The target is a putative pterin-4-alpha-carbinolamine dehydratase from Flavobacteriaceae: MEKLTPSSIQERIQKLPGWTYNGNAIETQLKFKDFKEAFSVMTRIAFECEALNHHPDWKNVYNQLHIALNTHDVQGITDKDFALAHKIQDILSD

The starting antibody Fv, with each chain numbered sequentially: VH: EVQLVQSGAEVKKPGESLKISCKGSGYTFTSHLIGWVRQMPGKGLEWMGYIFPNDGYTRYSEKFKVQVTISADKSISTAYLQWSSLKASDTAMYYCARLNRKGGPFSYLDVWGQGTLVTVSS VL: DIVMTQTPLSLSVTPGQPASISCRSSQSPPNKYILASVHWYLQKPGQSPQLLIYEDSNRASGVPDRFSGSGSGTDFTLKISRVEAEDVGVYYCMQSFSGLLTFGQGTKVEIK

This is the structural model for those sequences.
Amino acid sequence: MEKLTPSSIQERIQKLPGWTYNGNAIETQLKFKDFKEAFSVMTRIAFECEALNHHPDWKNVYNQLHIALNTHDVQGITDKDFALAHKIQDILSD
Amino acid sequence: EVQLVQSGAEVKKPGESLKISCKGSGYTFTSHLIGWVRQMPGKGLEWMGYIFPNDGYTRYSEKFKVQVTISADKSISTAYLQWSSLKASDTAMYYCARLNRKGGPFSYLDVWGQGTLVTVSS
Amino acid sequence: DIVMTQTPLSLSVTPGQPASISCRSSQSPPNKYILASVHWYLQKPGQSPQLLIYEDSNRASGVPDRFSGSGSGTDFTLKISRVEAEDVGVYYCMQSFSGLLTFGQGTKVEIK
């Protein structure tokens, strides 16, 4: 599994509106109606994380959710990070 | 004390190249993004784009995407803004600023450089 | 691109009186869950801009409590409860989400 170059990250992040690269991770910040909605979406995301065997660094406070994705083994961003981000984006589009 | 110190004022002619600098101190330079802001004479602030010094990742506003090059040398804690061919319309004050990433992807400019005045005239 | 519209563009205030500056964004983020924040800066005459308010309502270090920020959606407000002589300058809002940053056009605050 290879670490993506900065130019590859630039190209791929363009296809994920609402996500940005912070130099360490690709990330997004979300606000939901309430905690029930936030937790429900997190639960759906968790099933995708298990299916991909790839897990976010994330933080939920009440109705807000910060999601950060990177691949620790390569100290960078990989295809797995983008694959999970796209799954998350699909969930949020529902 | 976190500081961003910019290079001195420049007086240039149209068609000349220019590279101005922004040196960070008092923090881990590679832990924050560095952004650039233009202020034309008598005008407001315009966001130009940013760089992550650790790996050279850049993101430009659409207006400036082909107008300038943003770069960094992390070994000397310095970011750069560069023009290959200056125009009179590039006359402005240019600020660098540190982007704070605390609390997620919503970046705000917490520390500003003193500004570099660039004057381009025939 | 997101346009941030400030009103008023100019304000002349008697010392000790309140001031209010509005900032409106032209559009919402790409999906309804993406959080966007507004930040406020002051540029005093002859100086670099300085952060006043970050993430809608948080005062930056050293900023007096007479400054407050609020808002949601596309509408945001900066309030100064009692304007002092040192508050003179141009105030800018800035919206950020996803690494997209846009300044408002500025509001000049003067003392009458």

All structures and binding effects described here are computed predictions, not measurements.

The first step is L:N31D, in CDR-L1 (L: and H: mark the binder's light and heavy chains; target residues have no prefix). The predicted binding call is a loss. L:Asn31 only grazes Gln89, and the aspartate variant cannot be placed reliably on the target, so contacts offer no explanation. The starting design remains the current lead.

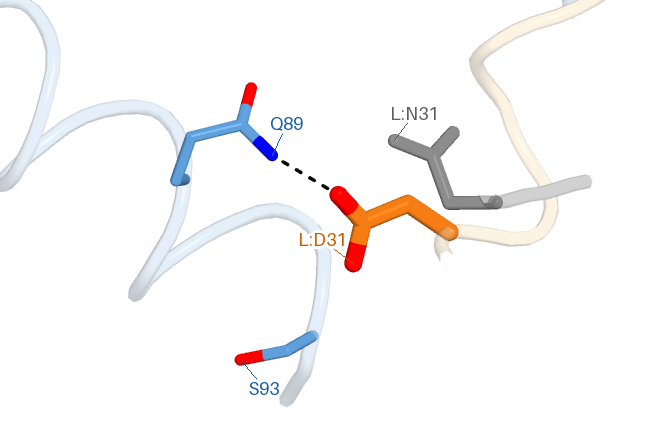
L:N31D beside target Gln89 and Ser93, with the old side chain gray, the new one orange and target residues blue. Throughout, dashed lines are the polar contacts of just the one model drawn; only those that persist from model to model count as bonds in the text.

Variant H:Y57F, in CDR-H2, is predicted to behave as an improved binder and becomes the current lead. The tyrosine rests against Tyr21 and the helix residues Ile9 and Gln10; phenylalanine keeps these partners and adds Pro6. The hydroxyl had no hydrogen bond to the target, so this largely nonpolar patch probably prefers a ring that is cheaper to take out of water.

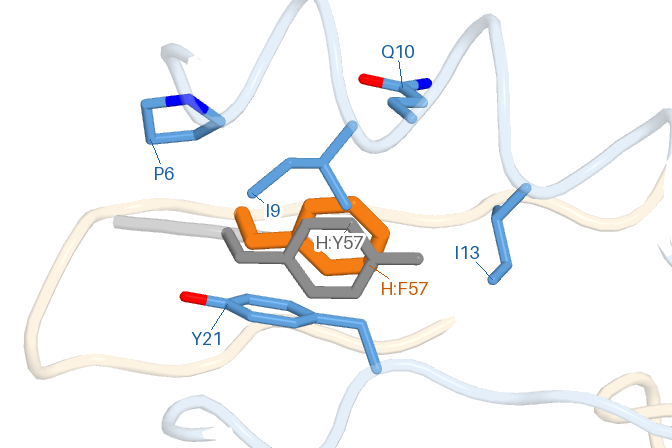
H:Y57F among target Pro6, Ile9, Gln10, Ile13 and Tyr21.

Next under evaluation is L:Y33W, in CDR-L1, modelled as a looser binder than the current lead. Tyrosine lies against Leu30, Phe32, Glu37 and Leu92, hydrogen-bonds to Glu37 and pairs its backbone with that of Lys31. Tryptophan retains all of this and reaches Val41, so no missing contact explains the loss, though the bulkier indole may fit less comfortably. Tyrosine stays.

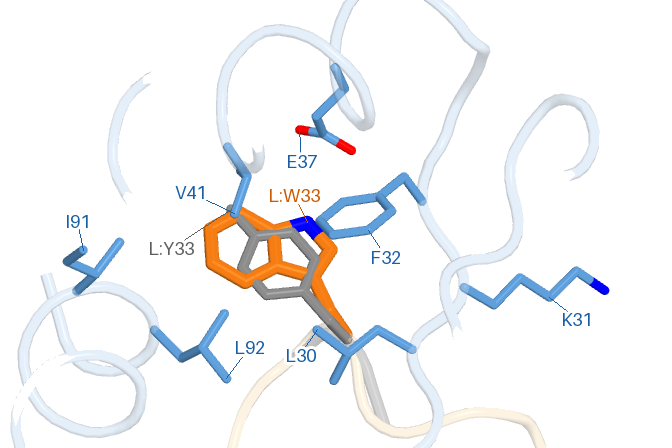
L:Y33W with target Leu30, Lys31, Phe32, Glu37, Val41 and Leu92.

For L:S98G, in CDR-L3, the computed effect on binding is favorable, and the edit is kept. Serine just brushes Gly18, while glycine lightly touches Gly18, Trp19 and Thr20. Elsewhere, H:Pro105 loses its packing with Thr20, as does L:Asn31 with Leu92. The contacts do not account for the gain; glycine's small size and backbone freedom may let the loop settle more easily.

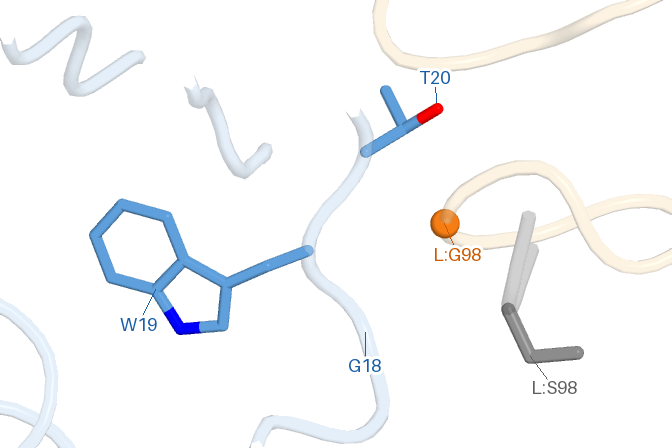
L:S98G near target Gly18, Trp19 and Thr20, with the old binder laid onto the new pose.

The H:F57Y variant is expected to show far weaker binding than the current lead. Both rings meet Pro6, Ile9, Gln10 and Tyr21, which leaves the restored hydroxyl as the difference. Together with the earlier swap in the opposite direction, this suggests a cost for burying an unpaired polar group. Phenylalanine is retained.

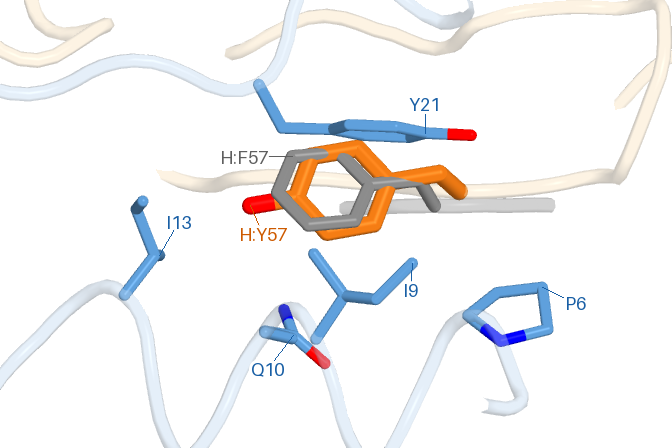
H:F57Y among target Pro6, Ile9, Gln10, Ile13 and Tyr21.

L:G99H, in CDR-L3, appears in the prediction to impair binding and is set aside. Glycine skims Thr20, whereas histidine presses on Ile13 and Thr20 and hydrogen-bonds to the Trp19 backbone. The added contacts may not repay the cost of desolvating an imidazole or restricting a flexible backbone.

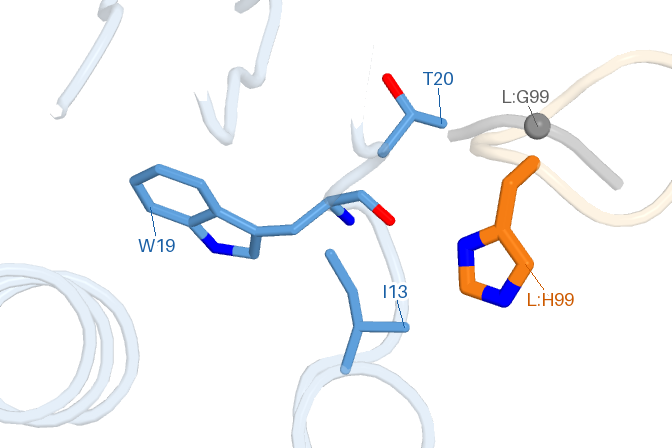
L:G99H beside target Ile13, Trp19 and Thr20.

The computed binding call for L:Y33H is essentially no change, so the current lead keeps tyrosine. Histidine preserves the backbone pairing with Lys31 and the packing against Phe32 and Leu92, but trades Glu37 for a further hydrogen bond to the Lys31 backbone. Meanwhile L:Asn31 gains packing and a hydrogen bond at Leu92, and H:Thr58 loses its backbone bond to Gln10. These changes plausibly cancel.

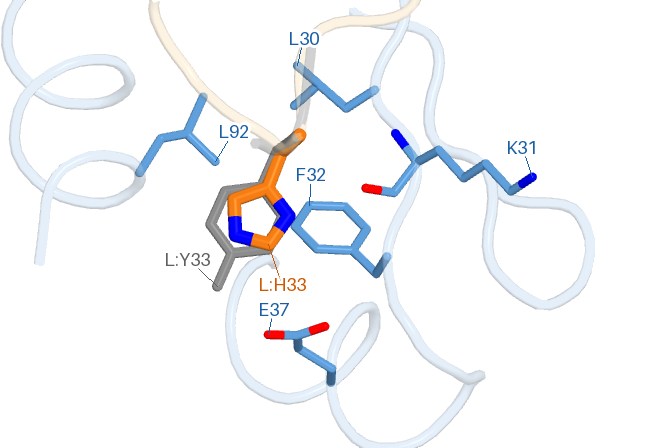
L:Y33H with target Leu30, Lys31, Phe32, Glu37 and Leu92.

Variant H:L33F, in CDR-H1, is modelled as a greatly improved binder and becomes the current lead. Leucine has no lasting contact with the target, but phenylalanine reaches the loop residue Asn22. L:Phe97 also comes against Gly18, although the backbone bond from H:Thr58 to Gln10 is lost. The longer, flat side chain probably fills space that leucine leaves open.

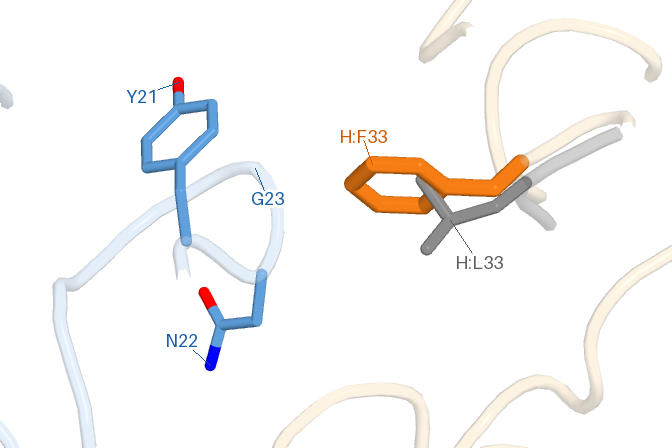
H:L33F beside target Tyr21, Asn22 and Gly23.

The next step tests H:F106S, in CDR-H3, and the result is a predicted looser binder than the current lead. Phenylalanine covers Gln29 on a target strand, while serine makes no persistent contact. The ring stays; its broad face seems useful even against a polar residue.

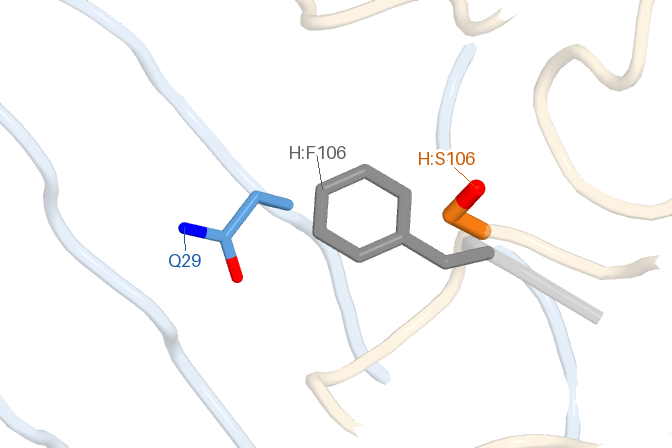
H:F106S next to target Gln29.

For L:I34Y, in CDR-L1, the predicted effect on binding is about neutral, and the edit is not carried forward. Isoleucine sits against Gly18. Tyrosine extends to Trp19, Thr28, Leu30 and Leu92 as well, and hydrogen-bonds to Trp19. The contacts alone do not explain why this wider footprint brings no benefit.

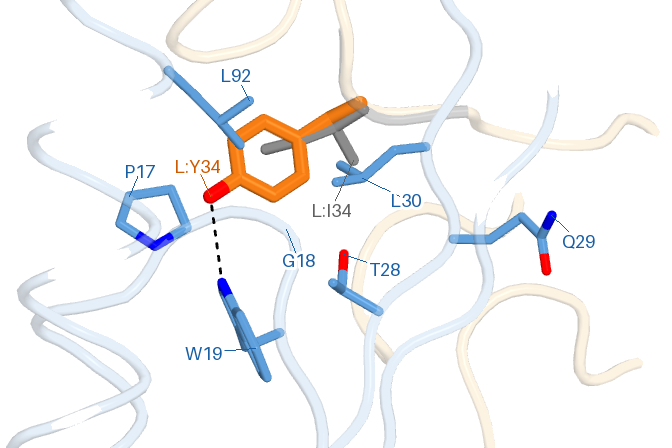
L:I34Y among target Gly18, Trp19, Thr28, Leu30 and Leu92.

The H:S107F variant, in CDR-H3, is expected to bind more strongly than the current lead and replaces it. Serine has no stable partner on the target, whereas phenylalanine lies against Thr20. In addition, H:Phe33 reaches Gly23, and H:Arg101 meets Asn22 and forms a salt bridge with Glu27. The ring may both bury surface and help position its neighbors.

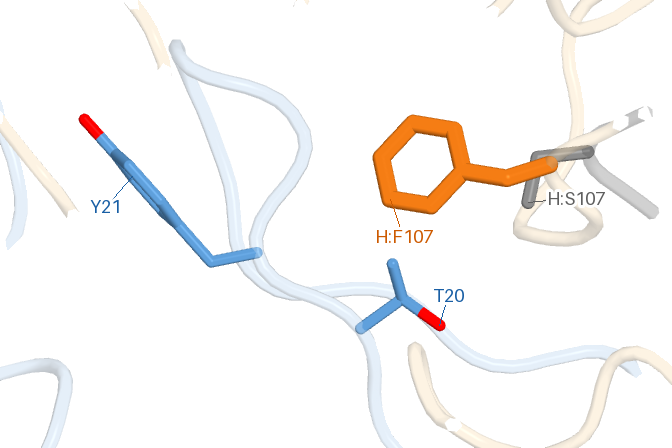
H:S107F beside target Thr20 and Tyr21.

L:G98Y appears to impair modelled binding, so glycine stays. In place of light touches on Gly18, Trp19 and Thr20, tyrosine packs against Gly18, Trp19, Thr28 and Gln29 and hydrogen-bonds to the Gln29 backbone. L:Tyr33 also gains Leu30. However, H:Phe107 leaves Thr20, and H:Pro105 loses both its backbone bond to Thr20 and its contact with Thr28. The large side chain seems to compete with CDR-H3 for the same surface.

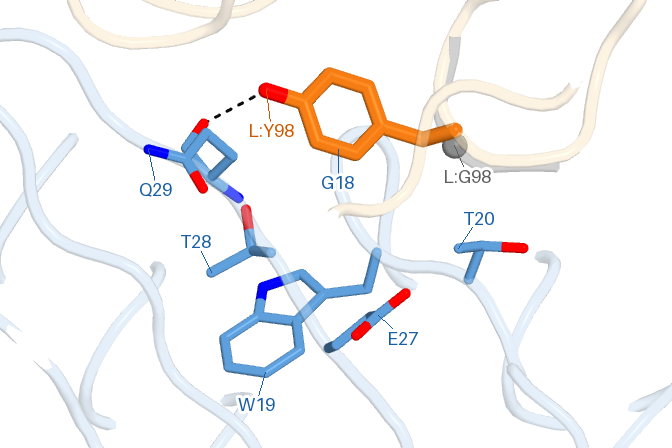
L:G98Y with target Gly18, Trp19, Thr20, Thr28 and Gln29.

The predicted binding call for L:K32Y, in CDR-L1, is a large loss, and the edit is dropped. The lysine scarcely meets Lys31. Tyrosine engages Phe32, Val41 and Leu92 and hydrogen-bonds to Arg44, but the binder now sits differently on the target. These contacts therefore belong to another, apparently poorer arrangement and cannot be read as additions to the existing interface.

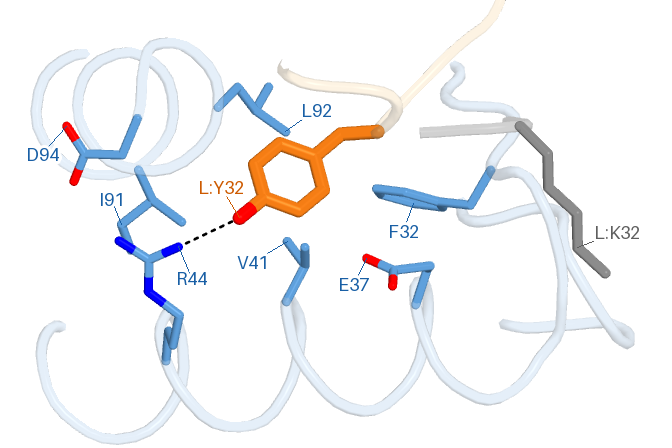
L:K32Y near target Phe32, Val41, Arg44 and Leu92, with the old binder laid onto the new pose.

Variant H:F107T is computed to behave as a compromised binder. Threonine gives up the ring's packing on Thr20 and finds no lasting substitute, and the backbone hydrogen bonds from H:Pro105 and L:Gly99 to Thr20 disappear too. Both small polar residues tried here trail phenylalanine, which suggests that its bulk supports the surrounding bonds. It remains in the current lead.

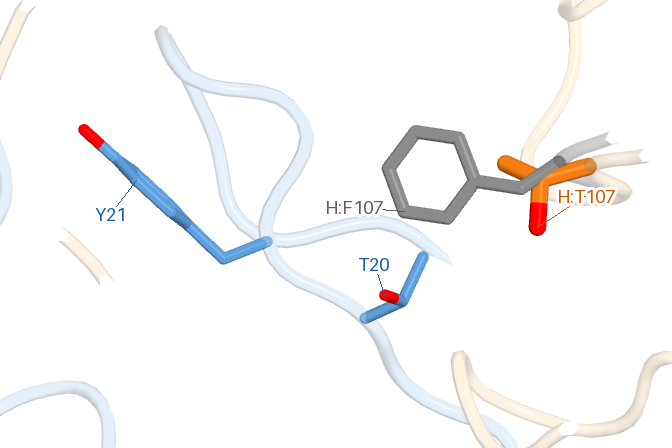
H:F107T beside target Thr20 and Tyr21.

With H:T58E, in CDR-H2, the resulting binder is predicted to be about as tight as the current lead, which stays unchanged. Threonine and glutamate each make only glancing contact with Gln10, so the new charge probably remains in solvent.

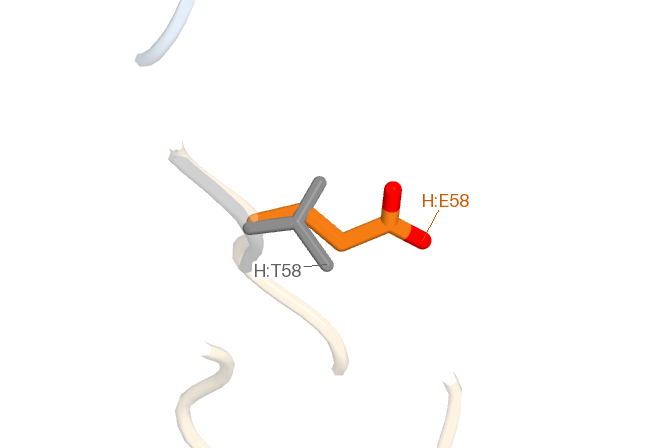
H:T58E, with no target residue close enough to be drawn.

For L:L35K, in CDR-L1, the modelled effect on binding is roughly neutral, and leucine is kept. Lysine loses leucine's packing against Leu30 and Lys31, yet still rests on Gln29 and pairs with its backbone. That main-chain bond may matter more here than the identity of the side chain.

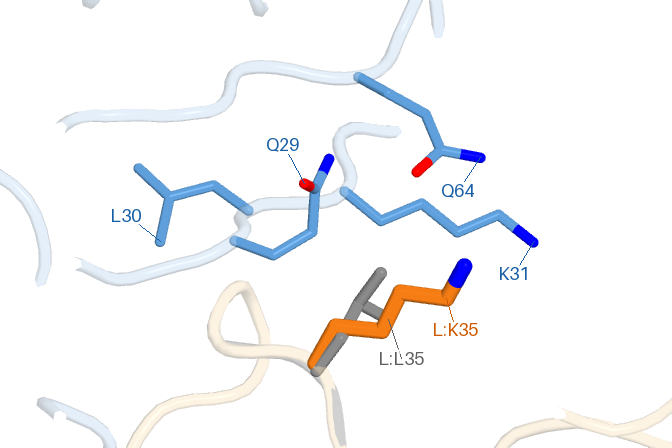
L:L35K with target Gln29, Leu30, Lys31 and Gln64.

The best design overall carries H:L33F/H:Y57F/H:S107F/L:S98G. Its interface is modelled with confidence, and it is predicted to bind far better than the start.

Its sequence is: VH: EVQLVQSGAEVKKPGESLKISCKGSGYTFTSHFIGWVRQMPGKGLEWMGYIFPNDGFTRYSEKFKVQVTISADKSISTAYLQWSSLKASDTAMYYCARLNRKGGPFFYLDVWGQGTLVTVSS VL: DIVMTQTPLSLSVTPGQPASISCRSSQSPPNKYILASVHWYLQKPGQSPQLLIYEDSNRASGVPDRFSGSGSGTDFTLKISRVEAEDVGVYYCMQSFGGLLTFGQGTKVEIK

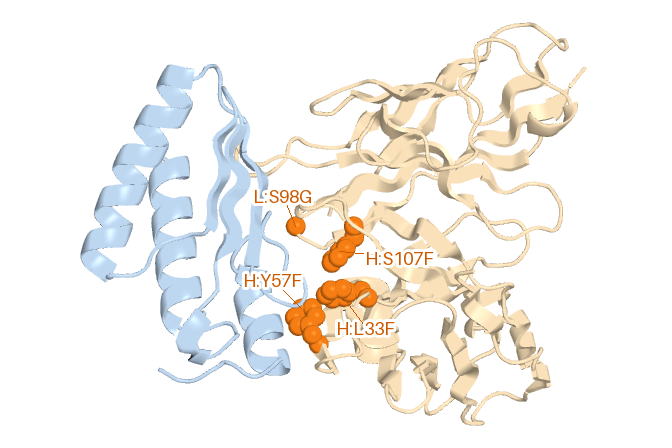
The whole final complex, with the target pale blue, the binder pale orange and the side chains that differ from the start as orange spheres.

Against this target, the predictions favor nonpolar aromatic rings around the loop from Thr20 to Gly23 and the adjacent helix. H:Phe33 covers Tyr21, Asn22 and Gly23, H:Phe107 covers Thr20, and H:Phe57 lies against Pro6, Ile9, Gln10 and Tyr21. On the neighboring strand, H:Phe106 supplies a ring for Gln29, and H:Arg101, itself never varied, offers a positive charge to Glu27.

They also favor preserving the backbone hydrogen bonds: H:Pro105 and L:Gly99 to Thr20, L:Leu35 to Gln29, and L:Tyr33 to Lys31. Tyrosine or histidine serves at L:33, and glycine is the best residue tried at L:98 and L:99. Positions L:34, L:35 and H:58 tolerate the replacements tested without benefit.

The predictions disfavor a hydroxyl on the H:57 ring, small polar residues at H:106 or H:107, bulk at L:98 or L:99, aspartate at L:31, tyrosine at L:32 and tryptophan at L:33. Larger side chains pay off at the heavy-chain positions that previously fell short of the target, while on the light chain their extra contacts bring no predicted gain.